Q: What is the target?

A: An ABM domain-containing protein from Actinomycetes, possibly just one domain of it.

Q: These are the starting sequences.

Target: MTAIRSHHYRVSPEKFDEFSTRRAAVIDAVRAKHPALTATRLARLEDGSYSDVWVWESAEQMGAALADLPNTPEAFAAMSMADGNVALNGTVLQER

Minibinder, 91 residues: MSSEAERALEEAERYVEERLGSPAARRFIRSIRKDVIEVIRAGDEESEERLLGLHRRIPRAESEVRLEEILADAFFVAMEFLGRQLRRRAQ

The two are predicted to dock like this:
Amino acid sequence: MTAIRSHHYRVSPEKFDEFSTRRAAVIDAVRAKHPALTATRLARLEDGSYSDVWVWESAEQMGAALADLPNTPEAFAAMSMADGNVALNGTVLQER
Amino acid sequence: MSSEAERALEEAERYVEERLGSPAARRFIRSIRKDVIEVIRAGDEESEERLLGLHRRIPRAESEVRLEEILADAFFVAMEFLGRQLRRRAQ
């Protein structure tokens, strides 16, 4: 079943362009090893924080990619710019 | 006597080894150990409370995937803390 990992965090407005560049590098690095990452969506919420949803072909493939994050130096480069990260994991029940 | 958080990390490592026997999960927890210890020894109360909360969830992990999700959350706590340290030194 399609799985998601949803992050919520803050990034200072003046650093967002750099953060966005670093986030793209994480996505590229992760997809190179884990093609089960099918989509990502970054949205700015009305309070200025961010919702960042990553979509995976399965929960098992997502778990394997998560376990590989310490071997992905791009992840720290992006995450060092963010604050208050909270993650929730889920299963896609419908997509229309 | 080790700190509560250091003991929790040791218990988590034993639990991962004993319950699931997963080479991937063992490799994962070992790969983040240094960063987690750095957080604990820095004494950042907020980060330690988040790590202890995650430790309490580990015995309830009913699958390798659930355990990997919890360990990823611990990794993010550590990376967020280290990022704050970098920003403080830059000020």
């Amino acid at each position: 079943m399609t799985a998601i990992r949803s992050h919520h965090y803050r990034v200072s407005p003046e650093k967002f362009d750099e953060f966005s560049t670093r986030r793209a590098a994480v996505i590229d690095a992760v997809r190179a090893k884990h093609p089960a990452l099918t989509a990502t969506r970054l949205a700015r919420l009305e309070d200025g924080s961010y919702s960042d949803v990553w979509v995976w072909e399965s929960a098992e493939q997502m778990g394997a990619a998560l376990a590989d994050l310490p071997n992905t130096p791009e992840a720290f480069a992006a995450m060092s710019m963010a604050d208050g990260n909270v993650a929730l994991n889920g299963t896609v029940l419908q997509e229309r | 006597m080790s700190s509560e958080a250091e003991r929790a990390l040791e218990e988590a490592e034993r639990y991962v080894e004993e319950r699931l026997g997963s080479p991937a999960a063992r490799r994962f927890i070992r790969s983040i150990r240094k960063d987690v210890i750095e957080v604990i020894r820095a004494g950042d109360e907020e980060s330690e409370e988040r790590l202890l909360g995650l430790h309490r969830r580990i015995p309830r992990a009913e699958s390798e995937v659930r355990l990997e999700e919890i360990l990823a959350d611990a990794f993010f706590v550590a990376m967020e803390f280290l990022g704050r340290q970098l920003r403080r030194r830059a000020q």

Where is the site?

A: It spans the target's helical surface from A59 to M81, the loop from A82 to N85, and strand residues including R5, H7 and N89. Every structure and outcome here is computed, with no experimental check.

Q: The first candidate has E to D at position 69 and L to D at position 82. Binder E69 rests against target M62 and N89, and L82 against target F76. What happens?

A: It is predicted to bind more weakly, in a different pose. D69 has no lasting contact, while D82 reaches target R5, L66 and N89. A charge may suit the aromatic F76 poorly, though either substitution could be responsible.

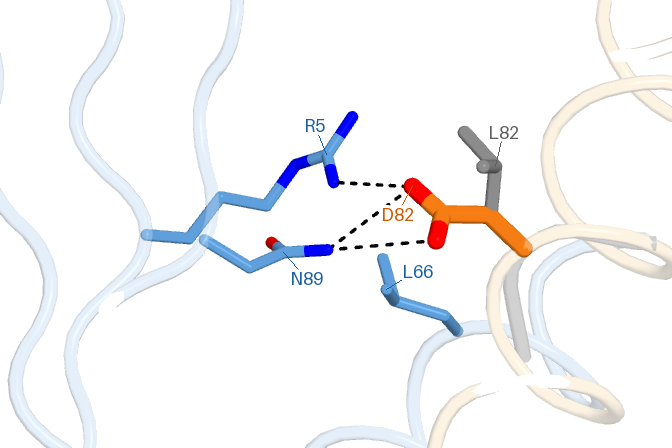
L to D at position 82 near target R5, L66 and N89, with the old binder overlaid on the new pose (old side chain gray, new orange, target blue). The close-ups each come from a single predicted structure, whose polar contacts are dashed; the text counts only contacts that most of the models share.

Q: What about F to L at position 75, whose ring lies on target L69 and P70?

A: Predicted binding is much weaker, with no reliable placement. Leucine may be too small to cover this nonpolar patch.

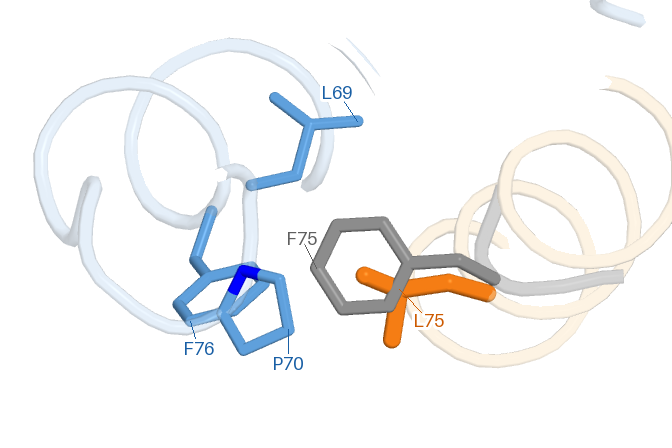
F to L at position 75, with target L69, P70 and F76.

Q: And M to W at position 79 with L to Y at position 86? Both old residues touch target F76.

A: This candidate is predicted to bind far more weakly, and its pose is uncertain. One or both larger rings might crowd the target.

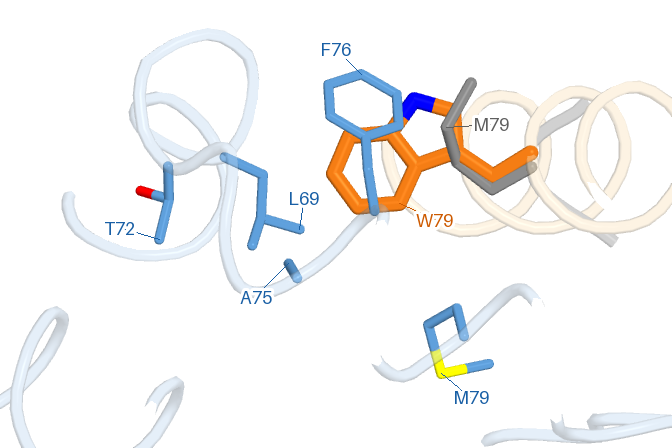
M to W at position 79, with target L69, T72, A75, F76 and M79.

Q: Binder G83 only grazes target F76 and S80. How does G to S at position 83 fare?

A: Much weaker binding is predicted, without a dependable pose. The helix may sit too close for even a small side chain.

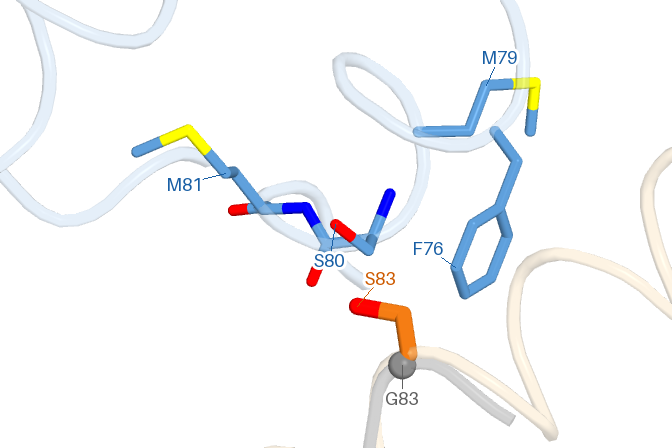
G to S at position 83, overlaid on the earlier pose, with target F76, M79, S80 and M81.

Q: Take D to Q at position 73 and R to G at position 87. Binder D73 and R87 form salt bridges with target R5 and D83 respectively, and R87 hydrogen-bonds to the target's S80 backbone.

A: Together they are predicted to weaken binding greatly, leaving the pose unresolved. Losing the complementary charges is a plausible cause, but their shares cannot be separated.

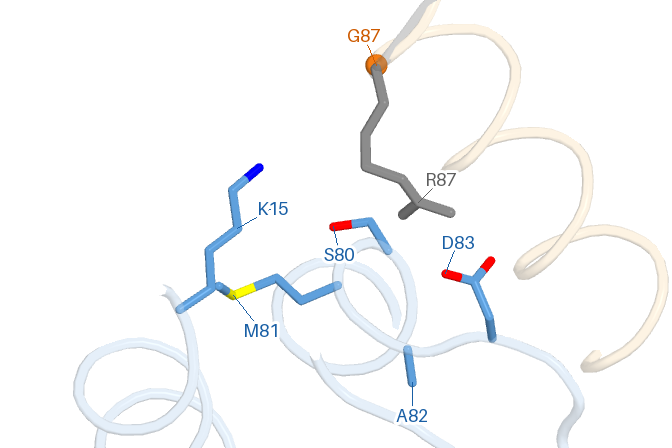
R to G at position 87, overlaid on the earlier pose, with target K15, S80, M81, A82 and D83.

Q: What of F to R at position 75, again replacing the ring on target L69 and P70?

A: It is predicted to bind much more weakly, with no trustworthy pose. Like leucine, arginine lacks the flat hydrophobic face this patch seems to need.

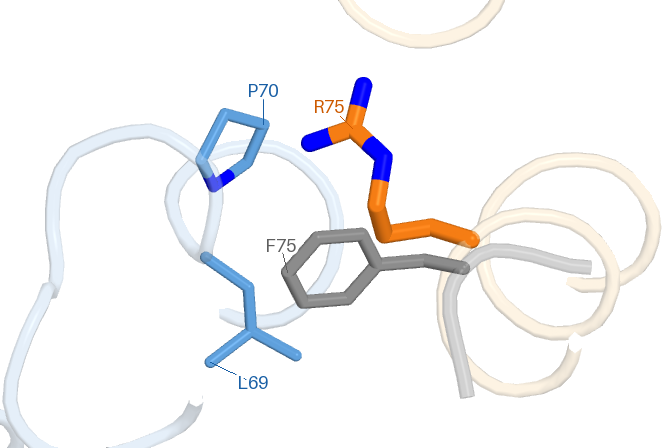
F to R at position 75, with target L69 and P70.

Q: Consider E to A at position 68 and E to Q at position 69. Binder E68 touches target G63, and E69 touches target M62 and N89.

A: The pair is predicted to bind more tightly and becomes the working design. A68 keeps G63, while Q69 meets L66 and N89. Binder E80 adds contact with target A82 and a hydrogen bond to the D83 backbone, and binder R84 gains a salt bridge to D83. Shedding charge beside a largely nonpolar helix probably helps, though neither substitution is isolated.

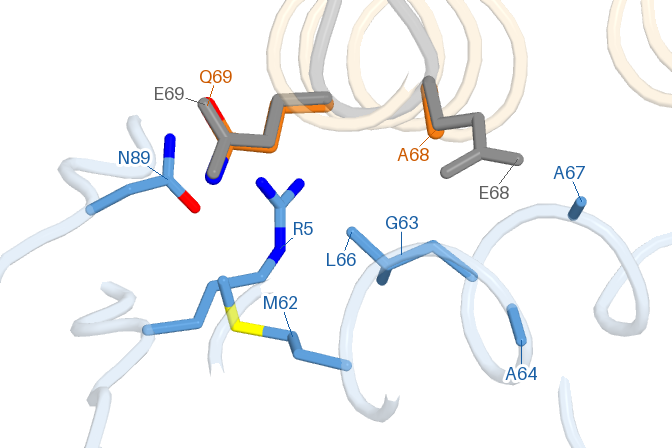
E to A at position 68 and E to Q at position 69, with target R5, M62, G63, A64, L66, A67 and N89.

Q: Now F to L at position 28 and Q to Y at position 69? Binder F28 covers target L66, A67 and P70, and Q69 touches target L66 and N89.

A: Binding is predicted to be weaker than in the working design. Y69 adds M62, but L28 loses L66, and binder E80 gives up its recent contacts. The smaller side chain at 28 may be the cost.

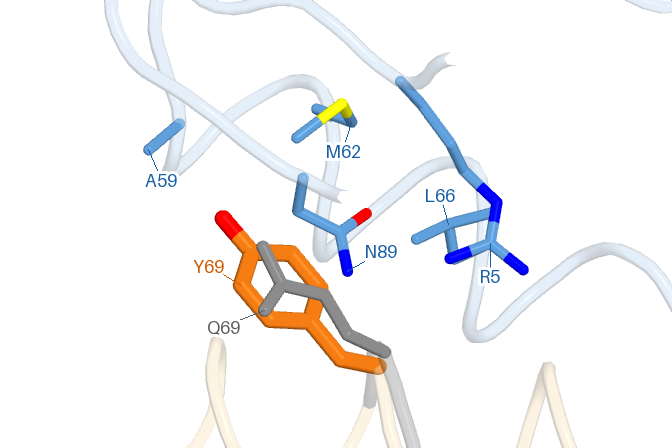
Q to Y at position 69, with target R5, A59, M62, L66 and N89.

Q: Binder E80 hydrogen-bonds to the backbone of target D83, G84 and N85, despite D83's like charge. What does E to Q at position 80 do?

A: That candidate is predicted to bind more weakly. Q80 bonds to the A82 backbone instead, and binder L86 slips off target F76. A carboxylate accepting hydrogen bonds from the loop apparently outweighs the repulsion.

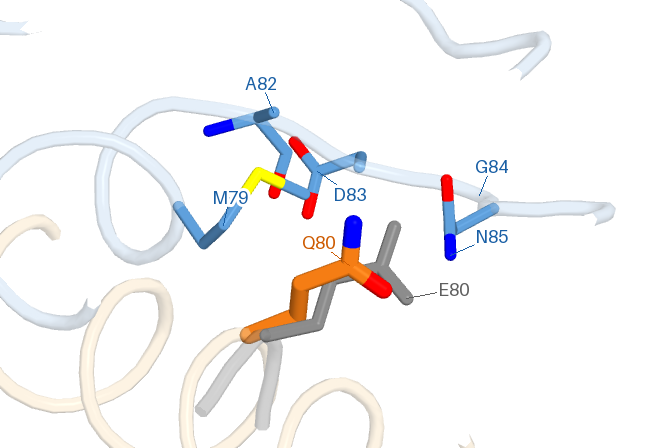
E to Q at position 80, with target M79, A82, D83, G84 and N85.

Q: And R to N at position 66 with E to N at position 80? Binder R66 just brushes target N89, while E80 holds the loop.

A: The prediction is for far weaker binding. N66 makes no stable contact, and N80 bonds to the backbone of target M79, A82 and N85. These bonds may not replace glutamate's, though position 66 could contribute.

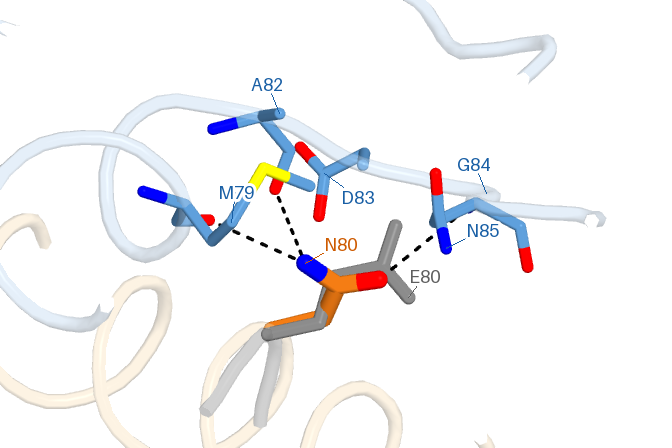
E to N at position 80, with target M79, A82, D83, G84 and N85.

Q: How about F to L at position 28 with E to S at position 80, changing the contacts with target L66, A67 and P70 and with the loop?

A: This combination is predicted to bind much more weakly. L28 misses L66, and S80 bonds only to the target's A82 backbone. Both are probably too short.

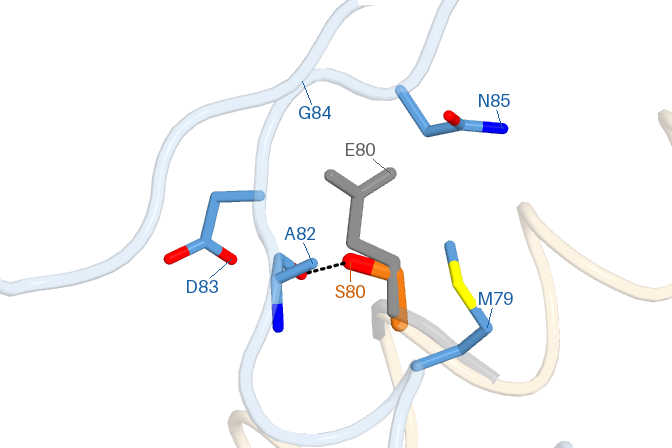
E to S at position 80, with target M79, A82, D83, G84 and N85.

Q: And F to L at position 28 alone, replacing the ring over target L66, A67 and P70?

A: On its own it is predicted to weaken binding sharply. L28 again misses L66, and binder E80 and R84 lose some loop contacts, so the ring may steady the whole pose. The milder loss alongside Y69 suggests tyrosine partly compensates.

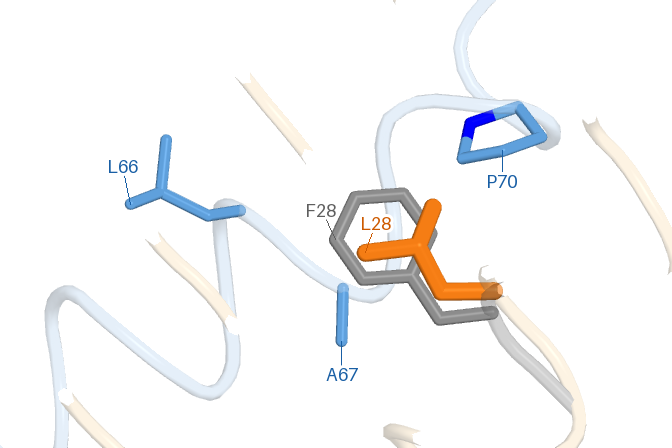
F to L at position 28, with target L66, A67 and P70.

Q: Next is V to I at position 65 with A to D at position 72. Binder V65 sits on target A59 and E60, and A72 on target L66.

A: Predicted binding falls steeply, and no pose is convincing. Aspartate against a leucine is the likelier problem, but isoleucine's bulk could matter.

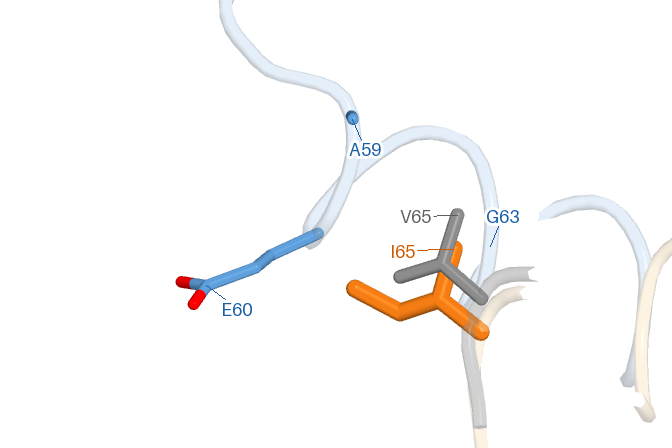
V to I at position 65, with target A59, E60 and G63.

Q: What about H to F at position 55, which has no persistent target contact?

A: It is predicted to bind more tightly and joins the working design. F55 also stays off the target, and binder E80 loses its A82 contact and D83 backbone bond. The contacts don't explain the gain; better packing within the binder is one possibility.

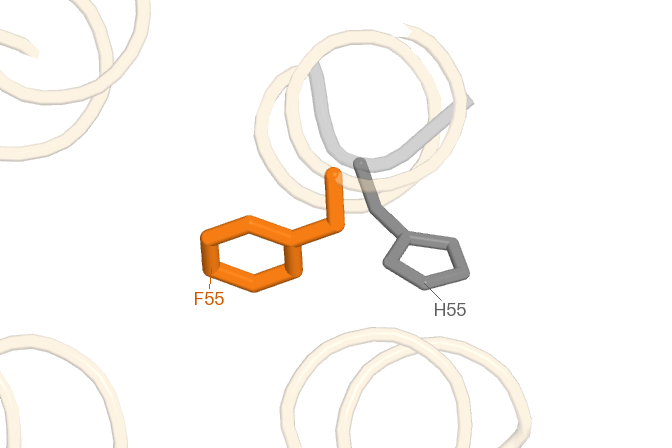
H to F at position 55, with no target residue near enough to draw.

Q: Then A to L at position 5 and L to F at position 82? Binder A5 is off the interface, and L82 touches target F76.

A: Tighter binding is predicted, so both are carried forward. L5 stays off the target and F82 lies against F76. Binder F75 gains target A75 and E80 regains target A82, while binder F28 leaves target L66, and S31 and I32 leave target P70. Ring-to-ring packing may help, but position 5 could act indirectly.

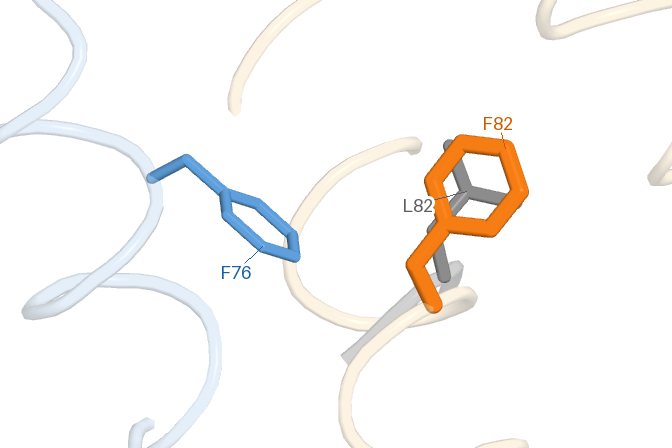
L to F at position 82, with target F76.

Q: And R to K at position 50 with L to V at position 86? Binder R50 hydrogen-bonds to the target's N85 backbone, and L86 now only skims target F76.

A: It is predicted to bind about equally well, so the working design stands. Neither new residue keeps a regular contact, which suggests the old ones add little here.

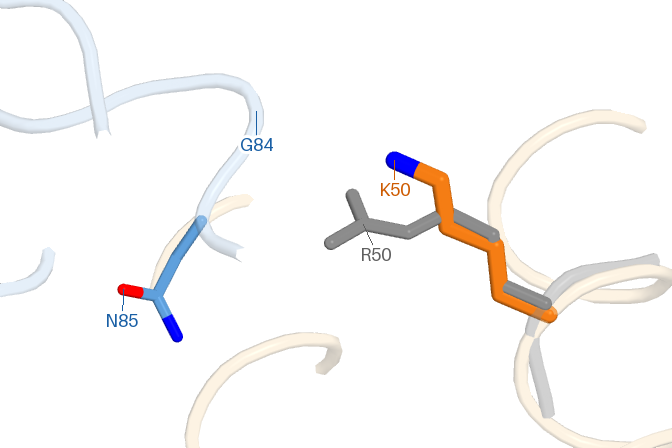
R to K at position 50, with target G84 and N85.

Q: Which design is best overall?

A: The one carrying L5, F55, A68, Q69 and F82. It is predicted to bind far more tightly than the start, with a confidently modelled interface.

Its sequence: MSSELERALEEAERYVEERLGSPAARRFIRSIRKDVIEVIRAGDEESEERLLGLFRRIPRAESEVRLAQILADAFFVAMEFFGRQLRRRAQ

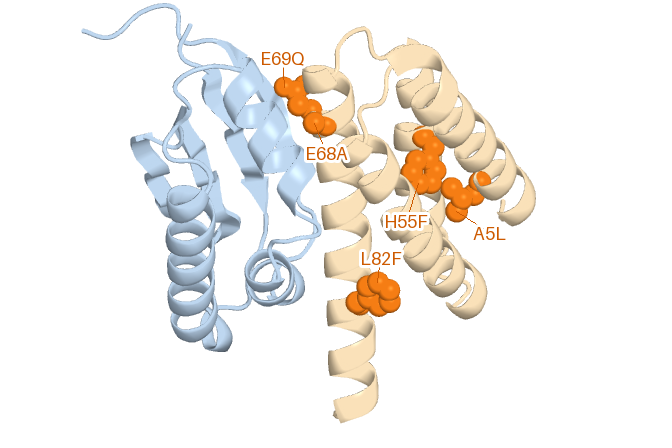
The final complex, target pale blue and binder pale orange, with substituted side chains as orange spheres.

Q: What does this target want from a binder?

A: The predictions favor phenylalanine at binder positions 28 and 75, over the target's nonpolar stretch from A67 to A75, and glutamate at 80 against the loop backbone. From combined substitutions, they more tentatively favor neutral A68 and Q69, hydrophobic M79 and F82 beside target F76, and D73 and R87 opposite target R5 and D83. Binder F76 also packs against target H7, L69 and M79, but is never varied. They argue against shrinking the rings at 28 or 75, neutralizing 80, adding a side chain at 83, and probably placing charge at 72 or 82.